Designing a minibinder against ZapA

The site on ZapA, a cell division protein from Bacilli, asks for several kinds of chemistry at once. A strand offers backbone hydrogen bonds, the neighboring helices present a largely nonpolar surface, and charged side chains lie around both. The starting binder, 79 residues long, pairs its first strand with the target's strand and lays two helices against the rest of the site.

Target sequence: MQILCHPATPVIQSIVSLGGAFGVAEKNKVTVTIHNRTYTIVGNEPEEHVKLVARLVDEKMQEIYEANKHLDSTKLAVLTALNTMNDYIKLKEEHEELLKLLEEEK

Starting binder sequence: NNNDGATITIEIDVDEGTITVDVESEDPDPERLQRLKAEALAIAATIGILIIMSKPGEKAEKAAKAGMKNIMAALKKLQ

Co-folded model of the target and the binder:
């Protein structure tokens, strides 16, 4: 398998999402640090955008950590994901409301 | 936290709506490895949400919903 698989590592997690790539994409590799851990982010997004997103994630994780310093890193990351999802849902609702108001003004 | 010989690679394909997480670690403890994978998945989910939110259109929204469904399933296994 071309994805790095170690013994006892579930290969399924490493493969689960490979099935649509064209293989010719010009992929960026961006190294970021989030809550004292380094990640390599691979994709076709501009480097500056990936770095901005990583900074936003780091800032949110720090906020949650400051409010509850007893969280281990796994629970902290999960709670960060949940809070981000919640913010996304709220922003989508606000965006849809704004679009509705703009349509009414026509 | 420590960078304890772990290599974490997150591949995000917005066009296909896929997020792939690869964790390579020399740590022989399977429980710590599973926690590291869960942490990496949660970070990947957060990054994926924010990147997809920056892209307008139906394709980006479909990809966001599909990606979150997969990540929520993976996070449920932490419990």
């Amino acid at each position: 398998m071309q994805i790095l698989c170690h013994p006892a590592t579930p290969v399924i997690q490493s493969i689960v999402s490979l099935g649509g790539a064209f293989g010719v994409a010009e992929k960026n590799k961006v190294t970021v640090t989030i809550h004292n851990r380094t990640y390599t982010i691979v994709g076709n997004e501009p480097e500056e955008h990936v770095k901005l997103v990583a900074r936003l994630v780091d800032e949110k994780m720090q906020e949650i950590y400051e409010a509850n310093k007893h969280l281990d890193s796994t629970k902290l990351a999960v709670l960060t994901a949940l809070n981000t999802m919640n913010d996304y849902i709220k922003l989508k609702e606000e965006h849809e409301e704004l679009l509705k108001l703009l349509e009414e003004e026509k | 936290n420590n960078n304890d010989g772990a290599t974490i690679t997150i591949e995000i394909d917005v066009d296909e709506g896929t997020i792939t997480v690869d964790v390579e670690s020399e740590d022989p403890d399977p429980e710590r490895l599973q926690r590291l994978k869960a942490e990496a998945l949660a970070i990947a989910a957060t990054i994926g949400i924010l990147i997809i939110m920056s892209k307008p259109g139906e394709k980006a929204e479909k990809a966001a919903k599909a990606g979150m469904k997969n990540i929520m399933a993976a996070l449920k296994k932490l419990q």

All structures and binding outcomes here come from predictions of the interface, and none is backed by experiment. Each step alters the parent, the best design so far, and its replacements carry forward only if the variant ranks higher. Replaced residues always belong to the binder.

Step 1 puts glycine in place of Leu50, which rests on the target's Val53 and Thr84 from the first helix. Predicted binding is about the same, so the parent stays. Gly50 only grazes Val53, and the binder's Ile47 loses its contact with that residue. The contacts do not explain why this loss is tolerated.

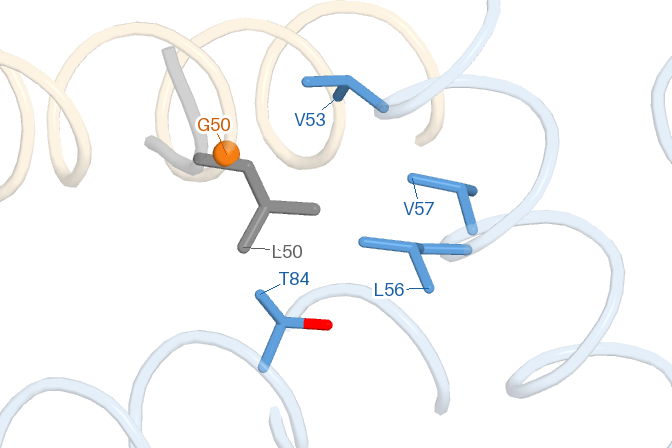
Glycine in place of Leu50, with the old side chain gray, the new residue orange and the target's Val53, Leu56, Val57 and Thr84 blue. Each close-up shows one of several predicted models, with close polar atoms joined by dashes; some don't hold up in repeat predictions, and the text doesn't count them.

Step 2 combines leucine in place of Ile8 with phenylalanine in place of Thr46. On the first strand, Ile8 touches ZapA's Arg37 and Tyr39 and pairs with the backbone of its Thr40; on the first helix, Thr46 meets ZapA's Val57 and Thr84. The predicted effect is strongly negative. No reliable bound arrangement emerges. The ring may be too bulky for this spot, but neither replacement is tested alone.

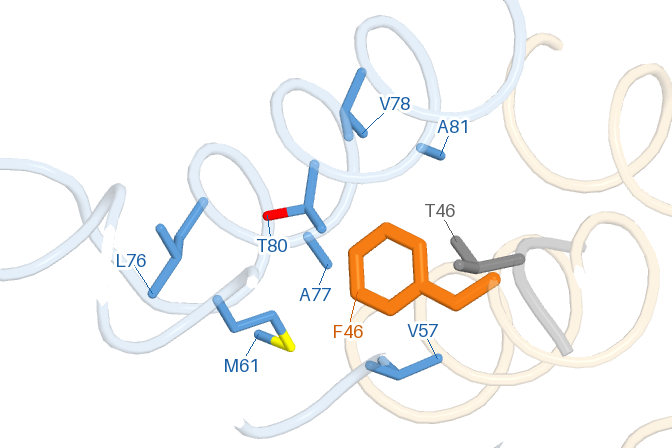
Phenylalanine in place of Thr46, with target residues including Val57, Met61, Ala77 and Ala81.

Step 3 tries tryptophan in place of Leu36 and phenylalanine in place of Glu39, both on the first helix. Leu36 leans on ZapA's Arg37, while Glu39 forms a salt bridge with that arginine, hydrogen-bonds to the target's Ser73 and touches its Ala77. The variant is predicted to bind far more weakly. It cannot be placed on the target with confidence, perhaps because two large rings crowd a partly polar patch.

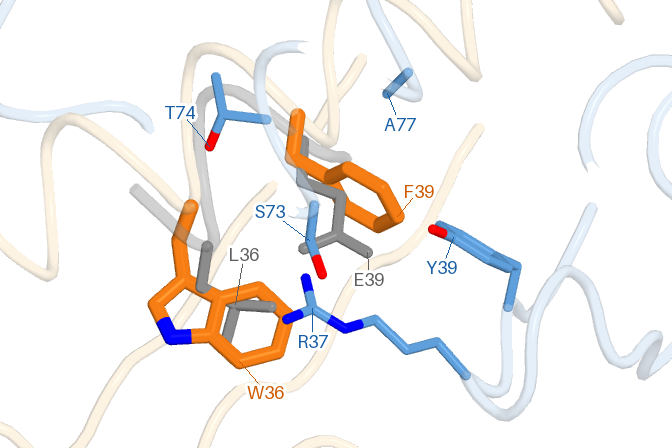
Tryptophan and phenylalanine in place of Leu36 and Glu39, with ZapA's Arg37, Tyr39 and Ser73.

Step 4 places threonine at Ile43, a first-helix residue nestled among ZapA's Ile34, Tyr39, Met61 and Ala77, and leucine in place of Lys55, a loop residue salt-bridged to ZapA's Glu45. The predicted effect is neutral. Thr43 keeps Ile34 and Tyr39 as neighbors and hydrogen-bonds to the tyrosine, while Leu55 scarcely reaches Glu45. New contacts, including a hydrogen bond from the binder's Thr46 to the backbone of ZapA's Ala81, may offset the losses.

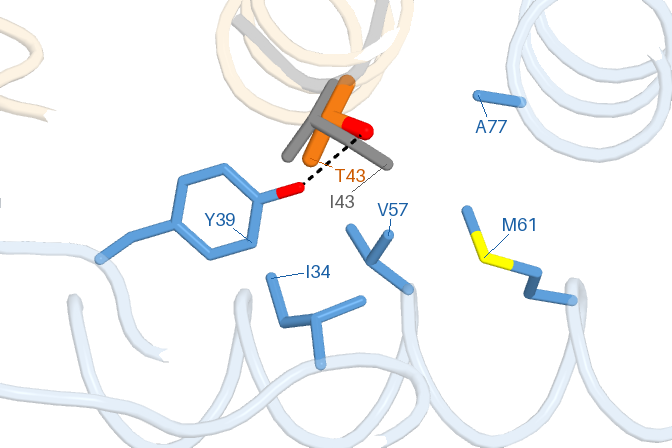
Threonine in place of Ile43, with the target's Ile34, Tyr39, Met61 and Ala77.

Step 5 has alanine in place of Asp13 on the first strand and tyrosine in place of Glu24 on the second. Neither original residue touches the target consistently. Predicted binding weakens. The new residues make no steady contact either, but the binder sits differently on ZapA, for reasons the contacts do not reveal.

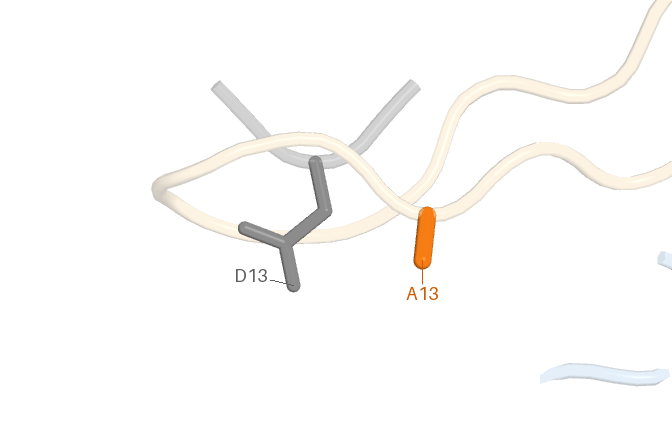
Alanine in place of Asp13, with the old binder laid onto the new pose and no target residue close enough to draw.

Step 6 puts glutamine in place of Thr9, which lies against ZapA's Thr40 from the first strand. The prediction hardly moves. Gln9 also reaches the target's Val42, but this extra touch seems to add little where the strands already pair through their backbones.

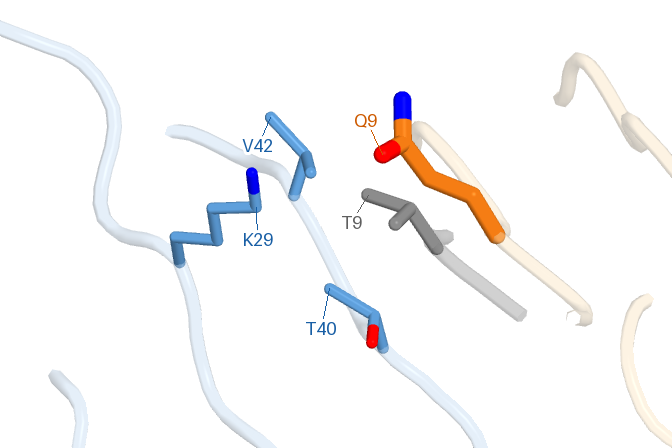
Glutamine in place of Thr9, with the target's Lys29, Thr40 and Val42.

Step 7 tests threonine in place of Glu39, the partner of ZapA's Arg37, Ser73 and Ala77. The predicted effect is positive, and this variant becomes the parent. Thr39 trades those contacts for a hydrogen bond to the target's Thr74, and the binder's Ile71 now meets ZapA's Met85. A shorter polar side chain may let the helices settle differently, and the salt bridge appears dispensable.

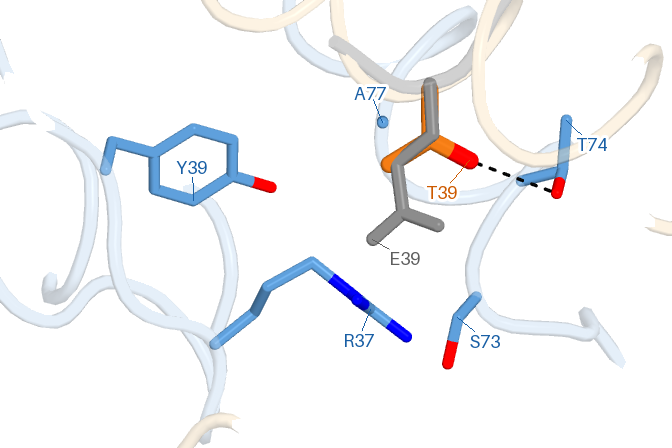
Threonine in place of Glu39, with the target's Arg37, Ser73, Thr74 and Ala77.

In step 8, glycine stands in place of Ala45, a first-helix residue that brushes ZapA's Ala81. Predicted binding is essentially unchanged. Gly45 has no lasting contact, and the binder's Leu75 takes over from Ile71 against ZapA's Leu82. The lost methyl group probably contributes little.

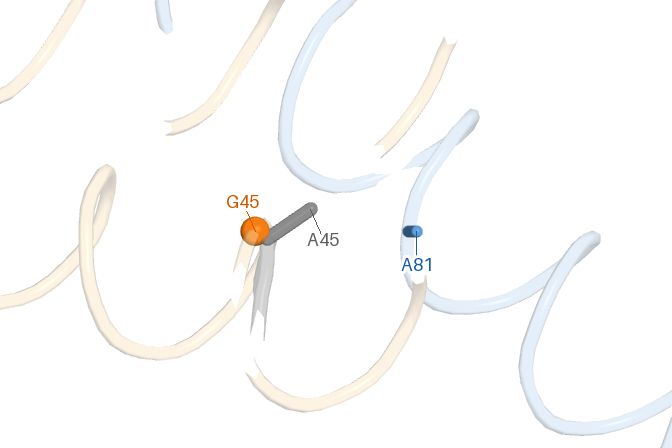
Glycine in place of Ala45, with the target's Ala81.

Step 9 pairs asparagine in place of Thr39, which hydrogen-bonds to ZapA's Thr74, with leucine in place of Thr46, which touches its Val57 and Thr84. This design is predicted to bind more weakly. Asn39 hydrogen-bonds to the target's Tyr39 instead, and Leu46 adds contacts with its Thr80 and Ala81. However, the binder's Ile49 and Leu50 lose ZapA's Tyr88 and Thr84, respectively. The larger leucine may prop the helix away, which would fit step 2, though asparagine could share the blame.

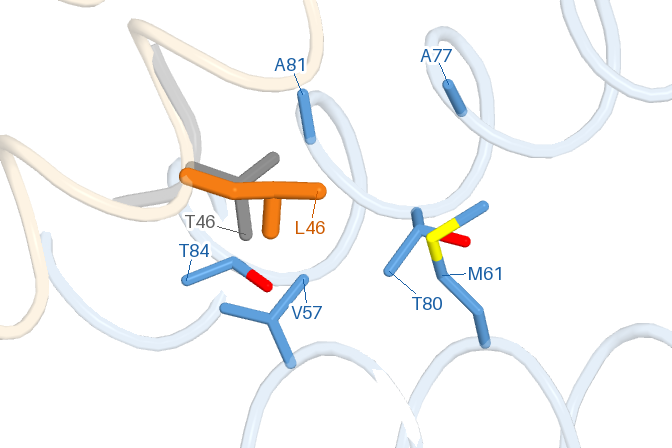
Leucine in place of Thr46, with the target's Val57, Thr80, Ala81 and Thr84.

Step 10 puts methionine in place of Gly67, on the second helix and just within reach of ZapA's Met85. The predicted effect is neutral. Met67 finds no steady partner, and the binder shifts, gaining contacts with the target's Gln13 and Met85 while losing others with its Thr74, Ala81 and Leu82. These changes may roughly cancel.

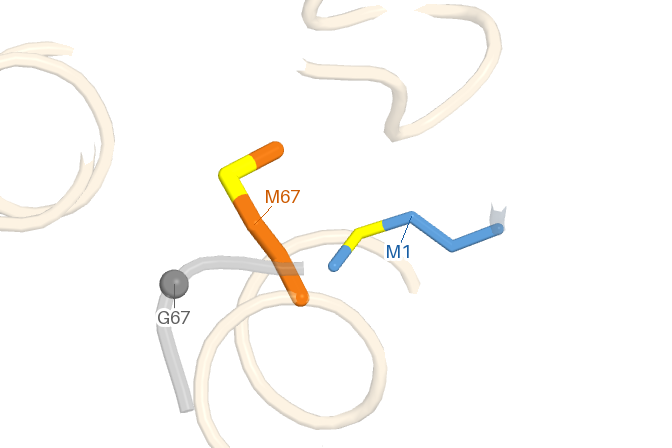
Methionine in place of Gly67, with the old binder laid onto the new pose and the target's Met1.

Step 11 brings isoleucine in place of Leu50 and alanine in place of Ile52, both on the first helix. Leu50 contacts ZapA's Val53 and Thr84, whereas Ile52 has no steady target contact. The variant is predicted to bind more tightly and becomes the parent. Ile50 keeps the same partners, Ala52 has none, and the binder's Met53 gains ZapA's Asp87. Less bulk at 52 may help seat the helix, but this step cannot separate the two replacements.

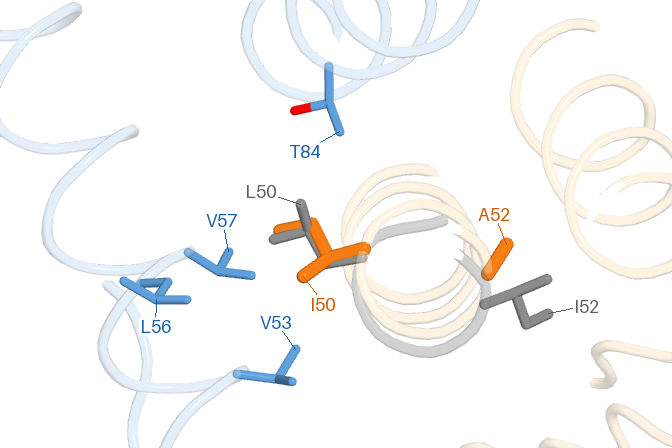
Isoleucine and alanine in place of Leu50 and Ile52, with ZapA's Val53, Leu56, Val57 and Thr84.

Step 12 uses glutamine in place of Ile8, which lies on ZapA's Arg37 and Tyr39, and threonine in place of Ala38, a first-helix residue that grazes its Thr74. The predicted effect is negative. Gln8 keeps the backbone pairing and the tyrosine contact but loses Arg37. Thr38 presses on Thr74, while the binder's Leu78 loses that contact and its Arg35 loses a salt bridge to ZapA's Asp72. Either polarity at 8 or crowding at 38 could be responsible.

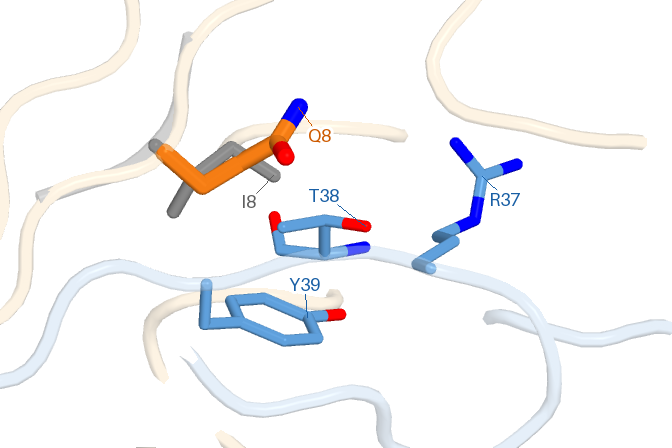
Glutamine in place of Ile8, with the target's Arg37, Thr38 and Tyr39.

Step 13 sets alanine in place of Arg35 and proline in place of Ile50, both on the first helix. Arg35 pairs with ZapA's Asp72 and makes a backbone hydrogen bond to its Thr74; Ile50 touches its Val53 and Thr84. Predicted binding is much weaker. Ala35 keeps only the backbone bond, and although Pro50 retains both neighbors, the binder's Met53 loses ZapA's Asp87. Proline lacks the amide hydrogen a helix uses and may distort it, with the missing salt bridge a possible further cost.

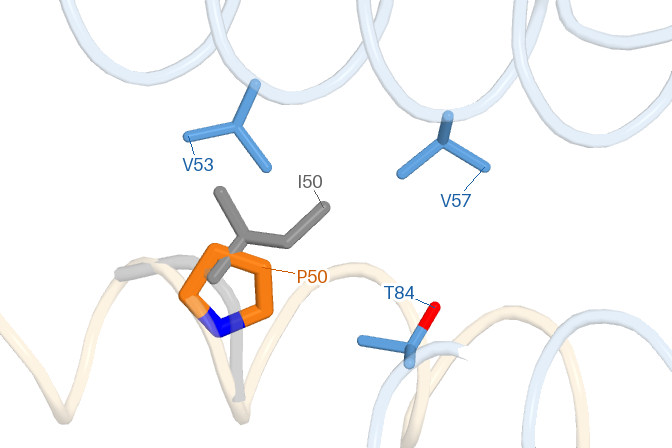
Proline in place of Ile50, with the target's Val53, Val57 and Thr84.

Step 14 puts glutamate in place of Thr39, which hydrogen-bonds to ZapA's Thr74, and leucine in place of Ala63, a second-helix residue without steady target contact. The predicted effect is positive, making this the new parent. Glu39 regains the salt bridge to ZapA's Arg37 and hydrogen-bonds to its Ser73 and Thr74, while the binder's Asp13 and Val14 gain hydrogen bonds to ZapA's Asn44. Leu63 stays off the interface. Since threonine outranks glutamate in step 7, glutamate cannot simply take the credit: Leu63 may act within the binder's fold, or the replacements at 50 and 52 may change what suits position 39.

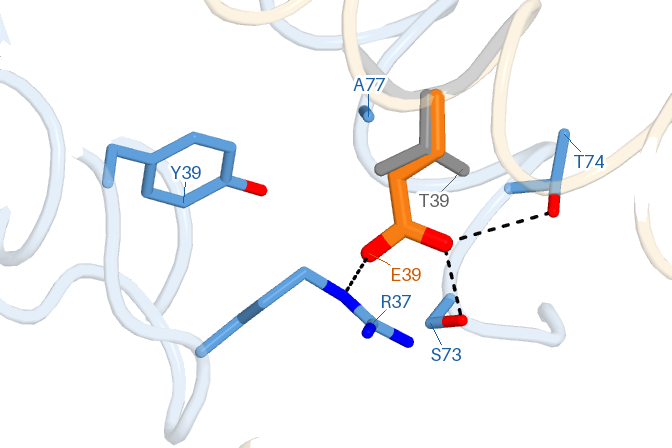
Glutamate in place of Thr39, with the target's Arg37, Ser73 and Thr74.

Step 15 combines valine in place of Ile8, the neighbor of ZapA's Arg37 and Tyr39, with glutamine in place of Glu39, which engages its Arg37, Ser73 and Thr74. The variant is predicted to bind about as well as the parent. Both positions lose Arg37, but Val8 preserves the strand pairing and Gln39 hydrogen-bonds to the target's Tyr39, which may compensate.

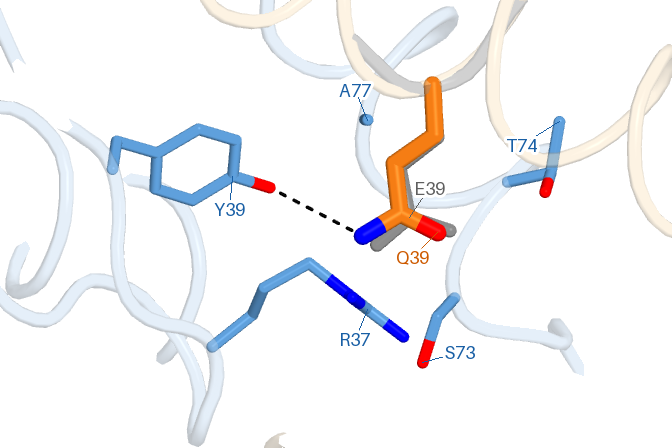
Glutamine in place of Glu39, with the target's Arg37, Tyr39, Ser73 and Thr74.

Step 16 tries methionine in place of Ile10 and serine in place of Leu78. On the first strand, Ile10 touches ZapA's Tyr39 and Ile41 and pairs with the backbone of its Thr40 and Val42; on the second helix, Leu78 meets ZapA's Thr74. Little changes in predicted binding. Met10 loses Ile41 and Ser78 hardly reaches Thr74, but the backbone bonds survive and may matter more.

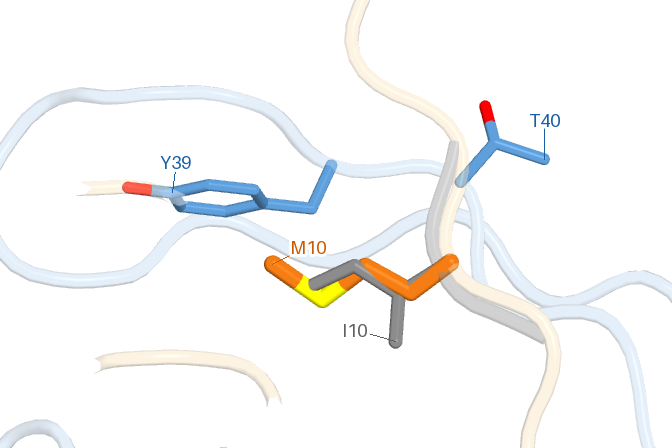
Methionine in place of Ile10, with the old binder laid onto the new pose and ZapA's Tyr39 and Thr40.

Step 17 puts isoleucine in place of Ala52, which in this parent lightly touches ZapA's Tyr88. The predicted effect is strongly negative. Ile52 rests against Tyr88 and the binder's Ile50 gains ZapA's Leu56 and Val57, while Glu39 loses its hydrogen bond to ZapA's Thr74. The contacts alone hardly explain so large a drop, though added bulk may change how the helix sits. This single replacement supports a role for Ala52 in step 11.

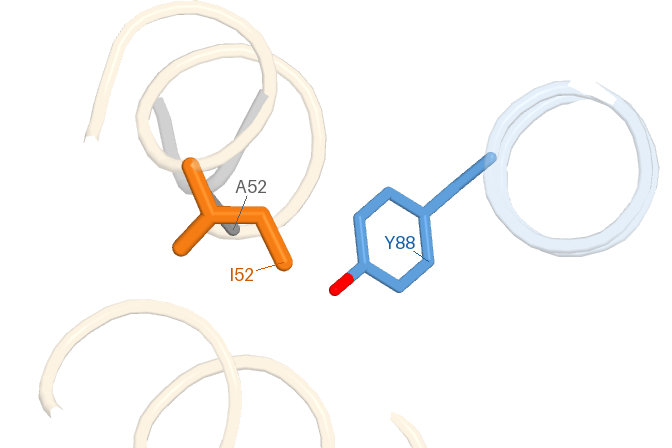
Isoleucine in place of Ala52, with the target's Tyr88.

Step 18 has tryptophan in place of Asp4, a loop residue now only glancing off ZapA's Arg37. The predicted effect is neutral. Trp4 makes no lasting contact, suggesting that this position contributes little.

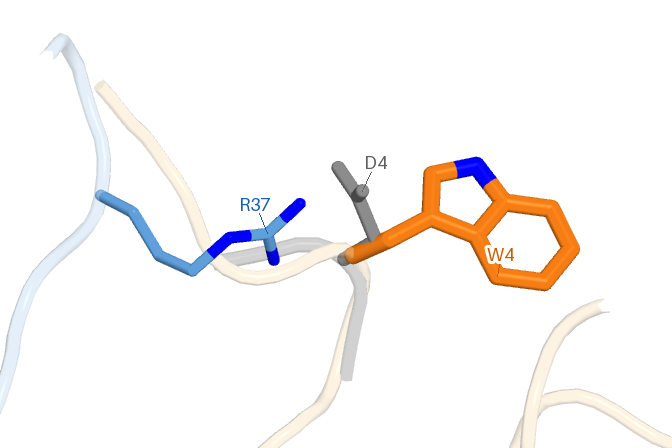
Tryptophan in place of Asp4, with the target's Arg37.

The best design of the series is the variant from step 14, which has a confidently predicted interface and is expected to bind far more tightly than the start. It differs from the start by Ile50, Ala52 and Leu63, position 39 having returned to glutamate.

Final binder sequence: NNNDGATITIEIDVDEGTITVDVESEDPDPERLQRLKAEALAIAATIGIIIAMSKPGEKAEKLAKAGMKNIMAALKKLQ

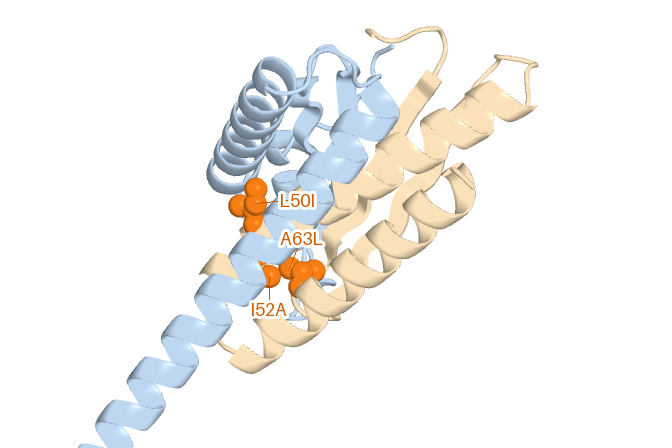
The final complex, with ZapA pale blue, the binder pale orange and side chains that differ from the start as orange spheres.

Against this target, the predictions favor a binder strand whose positions 8, 10 and 12 pair with the backbone of ZapA's Thr40 and Val42, with nonpolar side chains at 8 and 10 over its Tyr39. The binder's first helix covers the nonpolar surface with Ala42, Ile43, Thr46, Ile47, Ile49, Ile50 and Met53, supported by Met68, Ile71 and Leu75 on the second. The clearest preference is for small alanine over isoleucine at 52, beside ZapA's Tyr88. Position 39 suits a polar side chain such as glutamate, glutamine or threonine, depending on context. Around the edge, the binder's Glu11, Arg35, Lys55 and Glu61 complement ZapA's Lys27, Asp72, Glu45 and Lys92, though none of these pairs is tested alone.

The predictions disfavor designs with large side chains at 46, aromatic rings at 36 and 39, proline at 50, or glutamine at 8 with threonine at 38, although each of these warnings comes from paired replacements. They also caution against assuming that added contacts help, or that residues off the interface can be changed freely.